# Reshaping a nanobody against a Clostridium DUF3168 protein

The starting design was a 113-residue nanobody that had no well-defined position on its target, a DUF3168 domain-containing protein from Clostridium. All structures and binding effects described here were predicted by computation, and none was measured.

Target sequence: MQDNTEIFTILNAIASTEYQYPQSLVTASTNGQGVPADFFPVISYFDSNHNAMQYQDGKSIIEDIEYTVDVWERANPNTGELISIYSNVDKALRDNGYRRITFANLYETVTQINHYSMRYKKAFEET

Starting nanobody: QVQLQESGGGLVQPGGSLRLSCAASGTASLEYGAGWYRQAPGKERELVASINFYDYTKYAESVEGRFTISRDNVKNTLYLQMNSLKPEDTAMYYCRDFFTRSWGQGTQVTVSS

Structure prediction before any mutation:
């Protein structure tokens, strides 16, 4: 019914395809494992919930989709440079009608990773 | 250690086609994201095509419509179908695994009559 082409297009304008991974892979890789110095920033997203409103009389179906969007950032251990994109991600999604529900920085002091976990909703009409 | 091995390069006439392959072994999994880059003599290495975990693709403007990236996650192999080749496509072509940031050794493509 609804695919993720729109959210991908928005996020790809901020971070190239080479920095987009599934959440579980990033989480497993960052739990004390050595990743390349230039691994961050990284974006992950998935549609976490679908709430369909369907009318028996054949009227348009509206689907309110929830997305979980995660951004991980860490200073490059070789150069000290921190590239921060989480605010750009949030602004791009809000500018395109994605309503932010939650925001959290799940900062890990040992690894010095900023993990910005955000959830959004957007309603789509079936055409 | 991840190992990436490109193949399929060679000499071809303008207008011809080639299909490049990149086989991954070790801990790499091209399903998490991979791309093809090229470097002509005296030039910077440039992205040609990429595919991410979500199967979204990206192409350099100079090759869009002529080249197609694909992969086979069962064989852990990345492909580049190159059609309508031009002398300007002459370069060493490299495969890259995005998760490990690893590079292959490269395969030469030469487009000349």
């Amino acid at each position: 019914m609804q695919d993720n082409t729109e959210i991908f297009t928005i996020l790809n304008a901020i971070a190239s395809t080479e920095y987009q991974y599934p959440q579980s892979l990033v989480t497993a890789s960052t739990n004390g494992q050595g990743v390349p110095a230039d691994f961050f920033p990284v974006i992950s997203y998935f549609d976490s919930n679908h709430n369909a409103m369907q009318y028996q009389d054949g009227k348009s179906i509206i689907e309110d989709i929830e997305y979980t969007v995660d951004v991980w950032e860490r200073a490059n251990p070789n150069t000290g440079e921190l590239i921060s994109i989480y605010s750009n991600v949030d602004k791009a999604l809000r500018d395109n009608g994605y309503r932010r529900i939650t925001f959290a920085n799940l900062y890990e002091t040992v690894t010095q990773i900023n993990h910005y976990s955000m959830r959004y909703k957007k309603a789509f009409e079936e055409t | 250690q991840v190992q990436l091995q490109e193949s399929g390069g060679g000499l071809v006439q303008p207008g011809g086609s080639l299909r490049l392959s990149c086989a991954a072994s070790g801990t790499a999994s091209l399903e998490y994201g991979a791309g093809w880059y090229r470097q002509a003599p005296g030039k910077e290495r440039e992205l040609v095509a990429s595919i991410n975990f979500y199967d979204y693709t990206k192409y350099a403007e100079s090759v869009e419509g002529r080249f197609t990236i694909s992969r086979d996650n069962v064989k852990n192999t990345l492909y580049l179908q190159m059609n309508s080749l031009k002398p300007e496509d002459t370069a060493m072509y490299y495969c890259r695994d995005f998760f490990t940031r690893s590079w292959g050794q490269g395969t030469q493509v030469t487009v000349s009559s």

Each step made one or two replacements in the parent, meaning the best design up to that point, and was judged against it. Residues are numbered sequentially along each chain, not by an antibody scheme.

## Step 1: F98->N and T100->V

In the binder's CDR3 loop, an aromatic ring became a small amide and a threonine traded its hydroxyl for a methyl. Neither old residue had a known partner. Predicted affinity was lower, and the variant also lacked a reliable pose, so contacts could not explain the result.

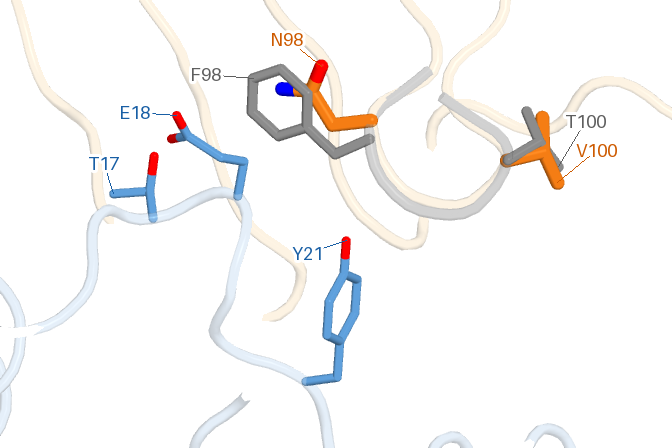
F98->N and T100->V near target T17, E18 and Y21, with old side chains gray, new ones orange and target residues blue. Each close-up shows one of several predicted models, with close polar atoms joined by dashes; a bond that most other predictions lack is treated as absent in the text.

## Step 2: F99->D and R101->Y

These CDR3 replacements, again at positions without assignable contacts, added a negative charge and removed a positive one. The pair was disfavored by the calculation. No settled pose emerged to show whether the shift in charge or the loss of the phenyl ring mattered.

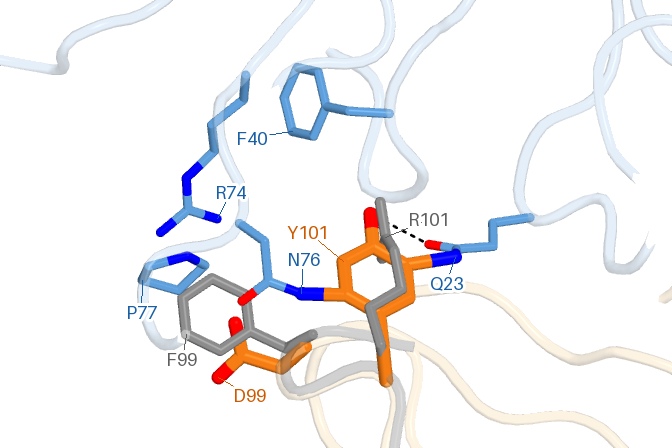
F99->D and R101->Y near target Q23, F40, R74, N76 and P77, with the old binder laid onto the new pose.

## Step 3: N52->D and F98->D

Aspartate replaced N52 in CDR2 and F98 in CDR3, neither of which had defined contacts. The variant underperformed in silico. Its placement remained uncertain, leaving no structural explanation, and the starting design stayed the parent.

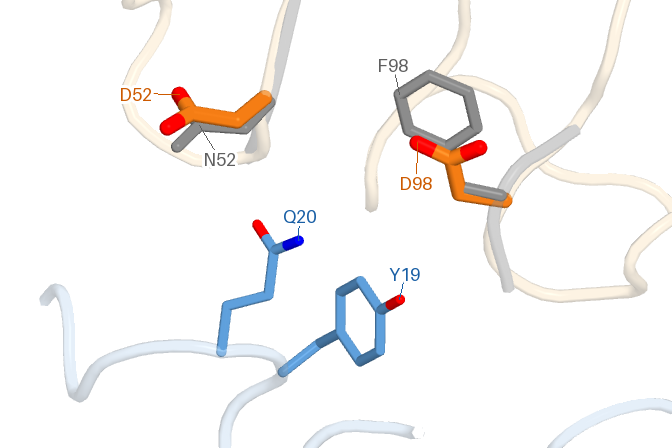
N52->D and F98->D near target Y19 and Q20, with the old binder laid onto the new pose.

## Step 4: Y32->D and Y56->H

Two tyrosines without established partners, in CDR1 and CDR2, became smaller polar residues. By the model, the variant was far more likely to bind, and it became the parent.

A definite pose appeared. Binder D32 rested against target L25, while H56 lay against target N4, F8 and Y45 and hydrogen-bonded to Y45 and the D3 backbone. Histidine can both pack and form hydrogen bonds within a compact ring, which may suit this mixed surface, although the two replacements were not separated.

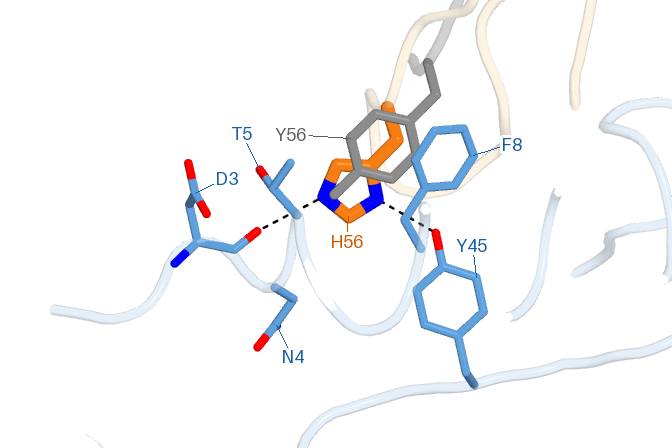
Y56->H among target D3, N4, T5, F8 and Y45.

## Step 5: F53->Y and D55->G

Binder F53, which lay against target Q20, Y21, P22 and Y45, gained a hydroxyl. D55, with no lasting target contact, became glycine. Predicted affinity was much lower, and the defined pose disappeared. The hydroxyl may have fitted poorly in this version of CDR2, or glycine may have loosened the loop.

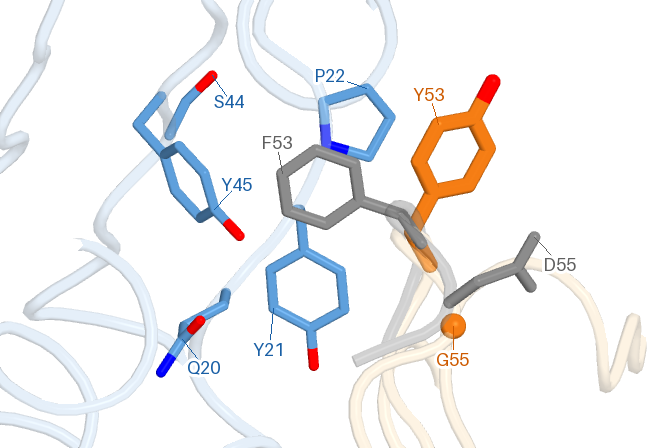
F53->Y and D55->G beside target Q20, Y21, P22, S44 and Y45.

## Step 6: N52->S and Y54->W

Serine shortened binder N52, which hydrogen-bonded to target Q20 and Y45. Tryptophan enlarged Y54, which touched target N4, Y45 and F46 and hydrogen-bonded to D47. The combination was computed to be unfavorable.

S52 only grazed target F8 and T17. W54 lay against target Q20, Y21, P22 and Y45, and binder F53 lost most of its packing there, suggesting that the larger ring had displaced its neighbor. New hydrogen bonds, from binder K58 to target N12 and from binder R101 to target Y21 and the E18 backbone, apparently did not compensate.

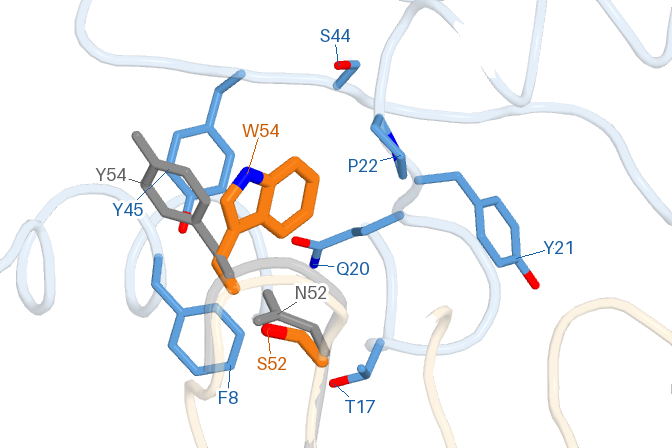
N52->S and Y54->W with target F8, T17, Q20, Y21, P22 and Y45.

## Step 7: S29->N and F98->L

Asparagine replaced the binder's S29, a CDR1 residue with no persistent partner. Leucine replaced F98, which packed against target T17, E18 and Y21 and formed a hydrogen bond from its own backbone to Y21. The calculation strongly disfavored the pair, and the nanobody could no longer be placed reliably. Leucine may have been a poor substitute for a flat ring, though S29->N could also have contributed.

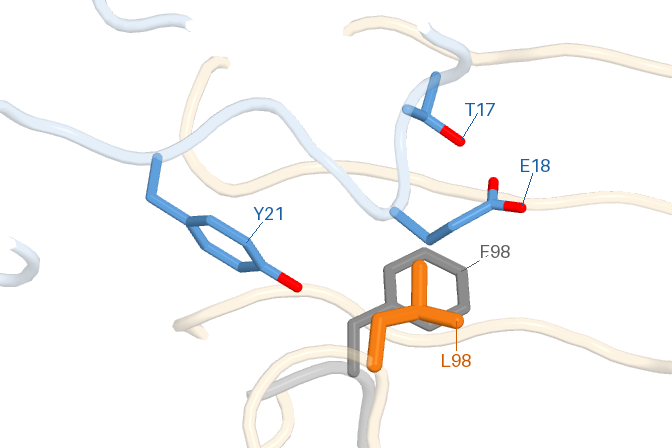
F98->L beside target T17, E18 and Y21.

## Step 8: F98->I

The same binder ring, lying against target T17, E18 and Y21, was changed to isoleucine with no accompanying replacement. The variant was far less likely to bind, by the model, and had no dependable pose. Isoleucine is hydrophobic but branches close to the backbone, so this target loop probably called for the shape of an aromatic ring as well as its nonpolar surface.

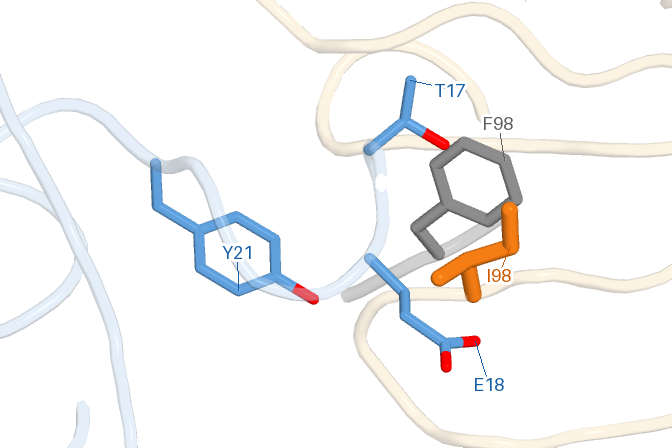
F98->I beside target T17, E18 and Y21.

## Step 9: Y54->P and F99->R

Proline replaced binder Y54, the partner of target N4, Y45, F46 and D47. Arginine replaced F99, which sat among target Y21, L25, S29 and F39. This design underperformed by a wide margin in silico and lost its defined placement. Proline could have distorted CDR2, and arginine would have brought a charge into largely nonpolar surroundings. Either might account for the loss.

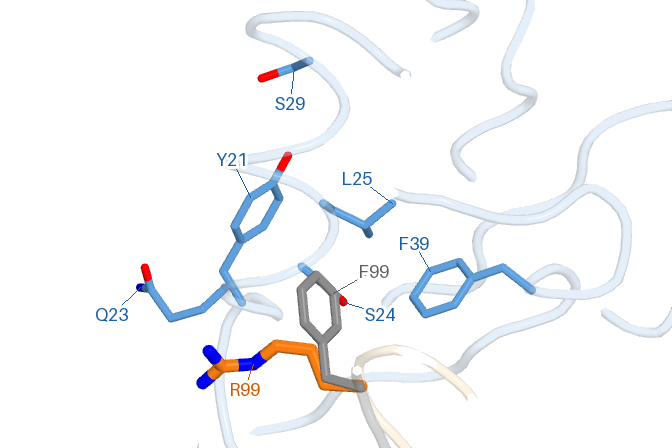
F99->R among target Y21, Q23, S24, L25, S29 and F39.

## Step 10: F53->A and F99->W

Alanine removed the binder ring that touched target Q20, Y21, P22 and Y45, while tryptophan enlarged the one facing target Y21, L25, S29 and F39. Together they were computed to be highly unfavorable, so the step 4 design remained the parent. No clear pose survived. Lost packing at position 53 was a plausible cause, but this step could not apportion the effect.

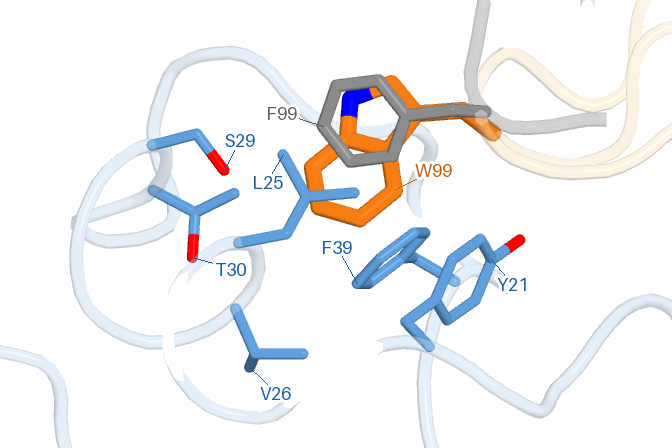
F99->W among target Y21, L25, V26, S29, T30 and F39.

## Step 11: F98->Y and F99->W

Binder F98, against target T17, E18 and Y21, became tyrosine. F99, against target Y21, L25, S29 and F39, became tryptophan. Predicted affinity was higher, and both replacements were carried forward.

Y98 packed against target T17 and E18 and kept its backbone hydrogen bond to Y21, while W99 touched the same residues as before. The broader indole may have filled that site more fully, or the tyrosine hydroxyl may have suited its polar neighbors. Because W99 was acceptable here, F53->A became the likelier cause of the loss in step 10.

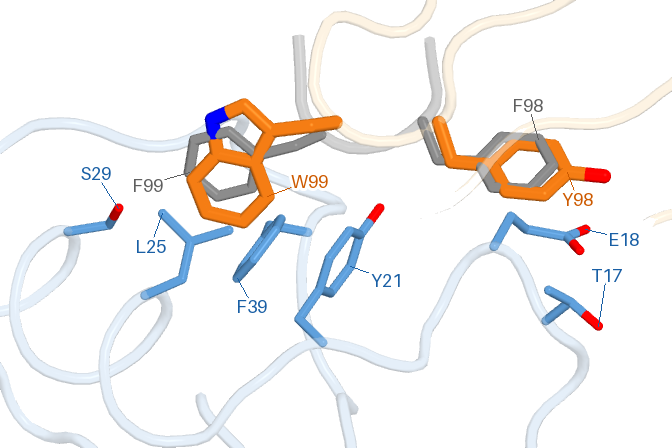
F98->Y and F99->W with target T17, E18, Y21, L25, S29 and F39.

## Step 12: F53->Y

The only change was a hydroxyl added to binder F53, which still lay against target Q20, Y21, P22 and Y45. The replacement was heavily disfavored by the calculation, and the pose became indeterminate. With the surrounding residues of this parent, the hydroxyl may have lacked room or a reachable hydrogen-bond partner.

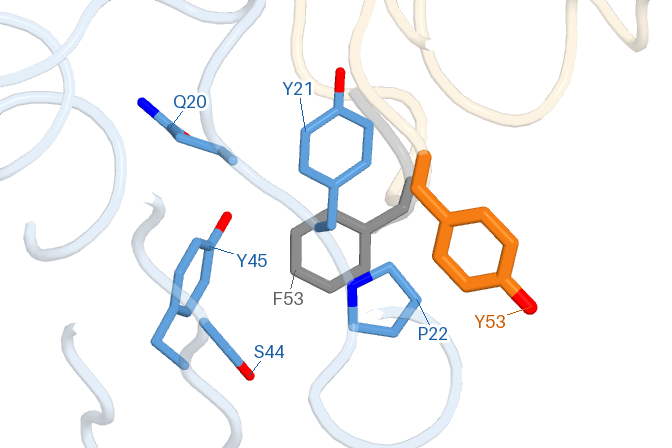
F53->Y beside target Q20, Y21, P22, S44 and Y45.

## Step 13: Y54->P and H56->Y

Proline replaced binder Y54, which touched target Y45 and F46 and hydrogen-bonded to D47. H56 reverted to tyrosine. It had packed against target N4, F8 and Y45, with hydrogen bonds to Y45 and the D3 and N4 backbones.

The model rated the variant much less likely to bind and gave it no trustworthy pose. Tyrosine probably could not reproduce the bonding geometry of histidine, but proline had also featured in the loss at step 9, so the cause remained ambiguous.

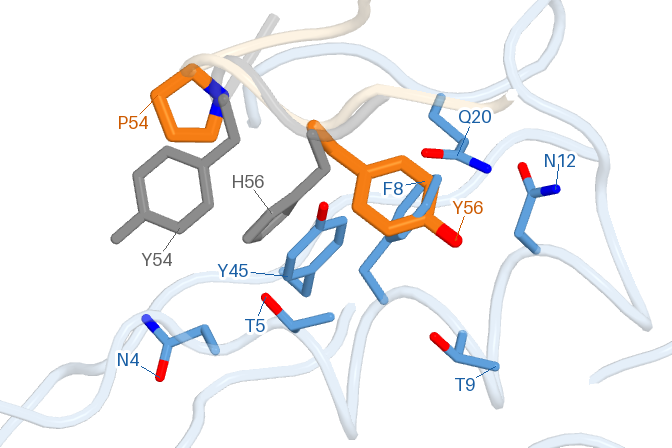
Y54->P and H56->Y near target N4, F8, N12, Q20 and Y45, with the variant laid onto the parent's pose.

## Step 14: W99->T

Small, polar threonine replaced the binder indole lying among target Y21, L25, S29 and F39. Predicted affinity fell sharply, and the nanobody lost its defined position. Threonine was presumably too short to span these residues, which suggested a need for a large hydrophobic surface here.

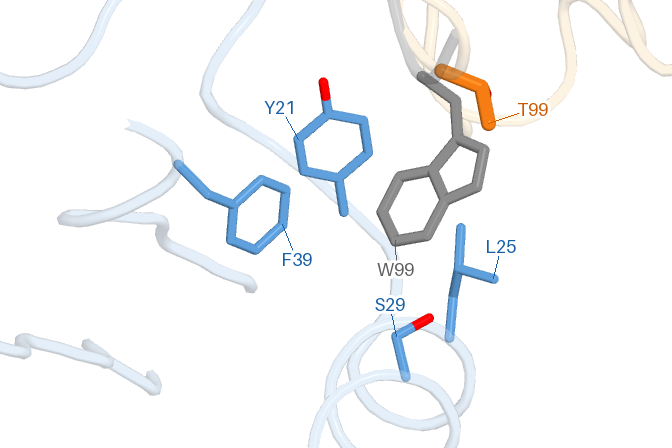
W99->T near target Y21, L25, S29 and F39, with the variant laid onto the parent's pose.

## Step 15: Y54->N

Asparagine replaced binder Y54, which packed against target Y45 and F46 and hydrogen-bonded to D47. The variant outperformed the parent in silico and took its place.

N54 gave up target F46 and D47 but stayed against Y45 and hydrogen-bonded to its backbone. Elsewhere, binder N52 gained contact with target F8, and binder R101 lost a hydrogen bond to the target D38 backbone. Target Y45 lies in a strand, and a short polar residue may have approached its main chain more easily than a bulky ring could.

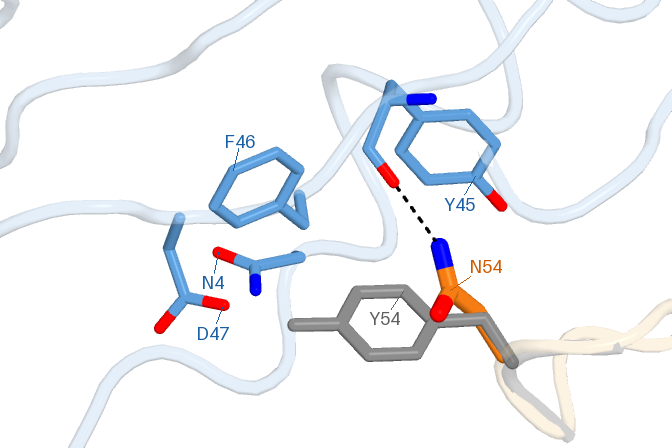
Y54->N beside target N4, Y45, F46 and D47.

## Step 16: F53->Y and K58->A

Tyrosine replaced binder F53, against target Q20, Y21, P22 and Y45. Alanine replaced K58, a CDR2 residue that only brushed target F8 and N12. The calculation favored the pair, and this design became the parent.

Y53 packed against target Q20, Y21 and P22 and hydrogen-bonded to the Y45 backbone, while A58 settled against F8 in a target helix. Binder R101 regained its bond to the target D38 backbone. Binder N52 lost its contact with F8, and H56 lost its bond to the N4 backbone.

The contrast with steps 5 and 12 suggested that context mattered. The smaller N54 or A58 may have let the tyrosine reach a backbone partner, or A58 may have supplied the gain itself.

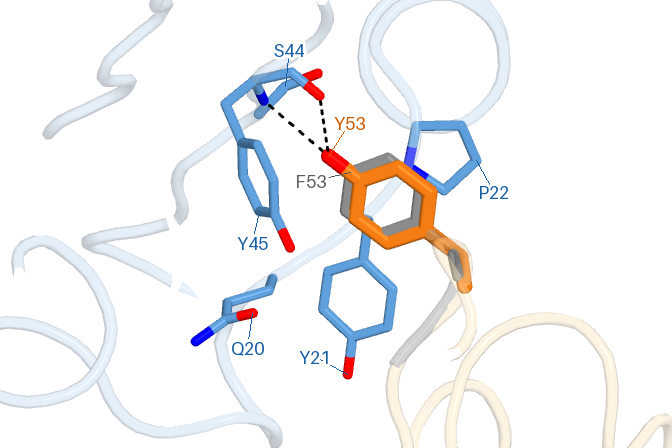
F53->Y with target Q20, Y21, P22, S44 and Y45.

## Step 17: D32->G

Glycine removed the side chain of binder D32, which rested against target L25. The replacement was computed to be unfavorable and was not kept. G32 made only glancing contact with target Q20 and Y21. Lost packing against L25, or a more flexible CDR1, could explain the decline.

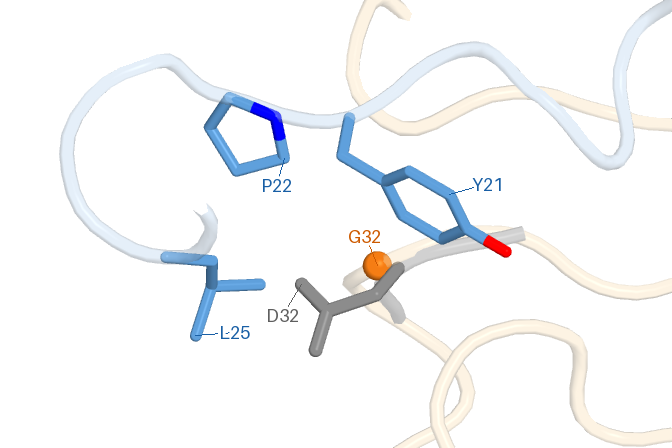
D32->G near target Y21, P22 and L25.

## The resulting design

The step 16 design was the best overall, with a well-defined modelled interface and far higher predicted affinity than the start. It carried Y32->D, F53->Y, Y54->N, Y56->H, K58->A, F98->Y and F99->W.

Final nanobody: QVQLQESGGGLVQPGGSLRLSCAASGTASLEDGAGWYRQAPGKERELVASINYNDHTAYAESVEGRFTISRDNVKNTLYLQMNSLKPEDTAMYYCRDYWTRSWGQGTQVTVSS

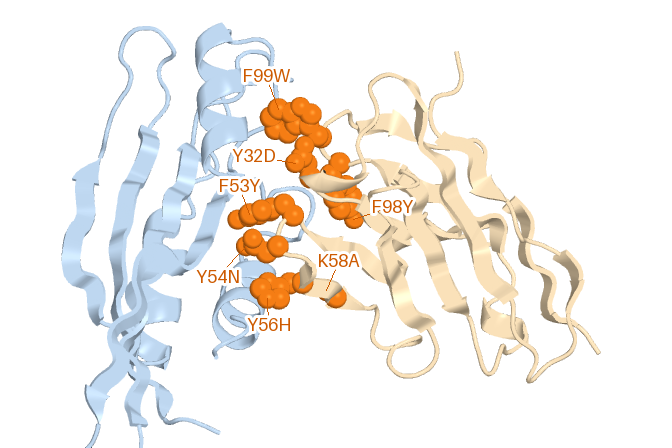
The whole final complex, with the target pale blue, the binder pale orange and side chains that differ from the start as orange spheres.

## What this target wants from a binder

The predictions favored three aromatic binder residues gathered around target Y21. Y98 lay along target T17 and E18, W99 reached L25, S29 and F39, and Y53 covered Q20 and P22. Tyrosine at position 53 was favored only alongside N54 and A58, so phenylalanine appeared the safer choice without them.

Around target Y45 and F8, the calculations preferred compact CDR2 side chains: N52, N54 and H56 for hydrogen bonding, and A58 for close packing. Binder D32 against target L25 was preferred to glycine. Binder S50 hydrogen-bonded to target T17, and binder R101 formed a salt bridge with target D38, although neither was tested alone.

The clearest replacements to avoid were isoleucine at 98 and threonine at 99, each of which greatly lowered predicted affinity by itself. Other nonaromatic residues at 53, 98 or 99, proline or tryptophan at 54, serine or aspartate at 52, and tyrosine at 56 were disfavored in pairs, making those warnings less certain. Overall, the model favored broad rings around the target's Y21 loop and short hydrogen-bonding groups beside its Y45 strand.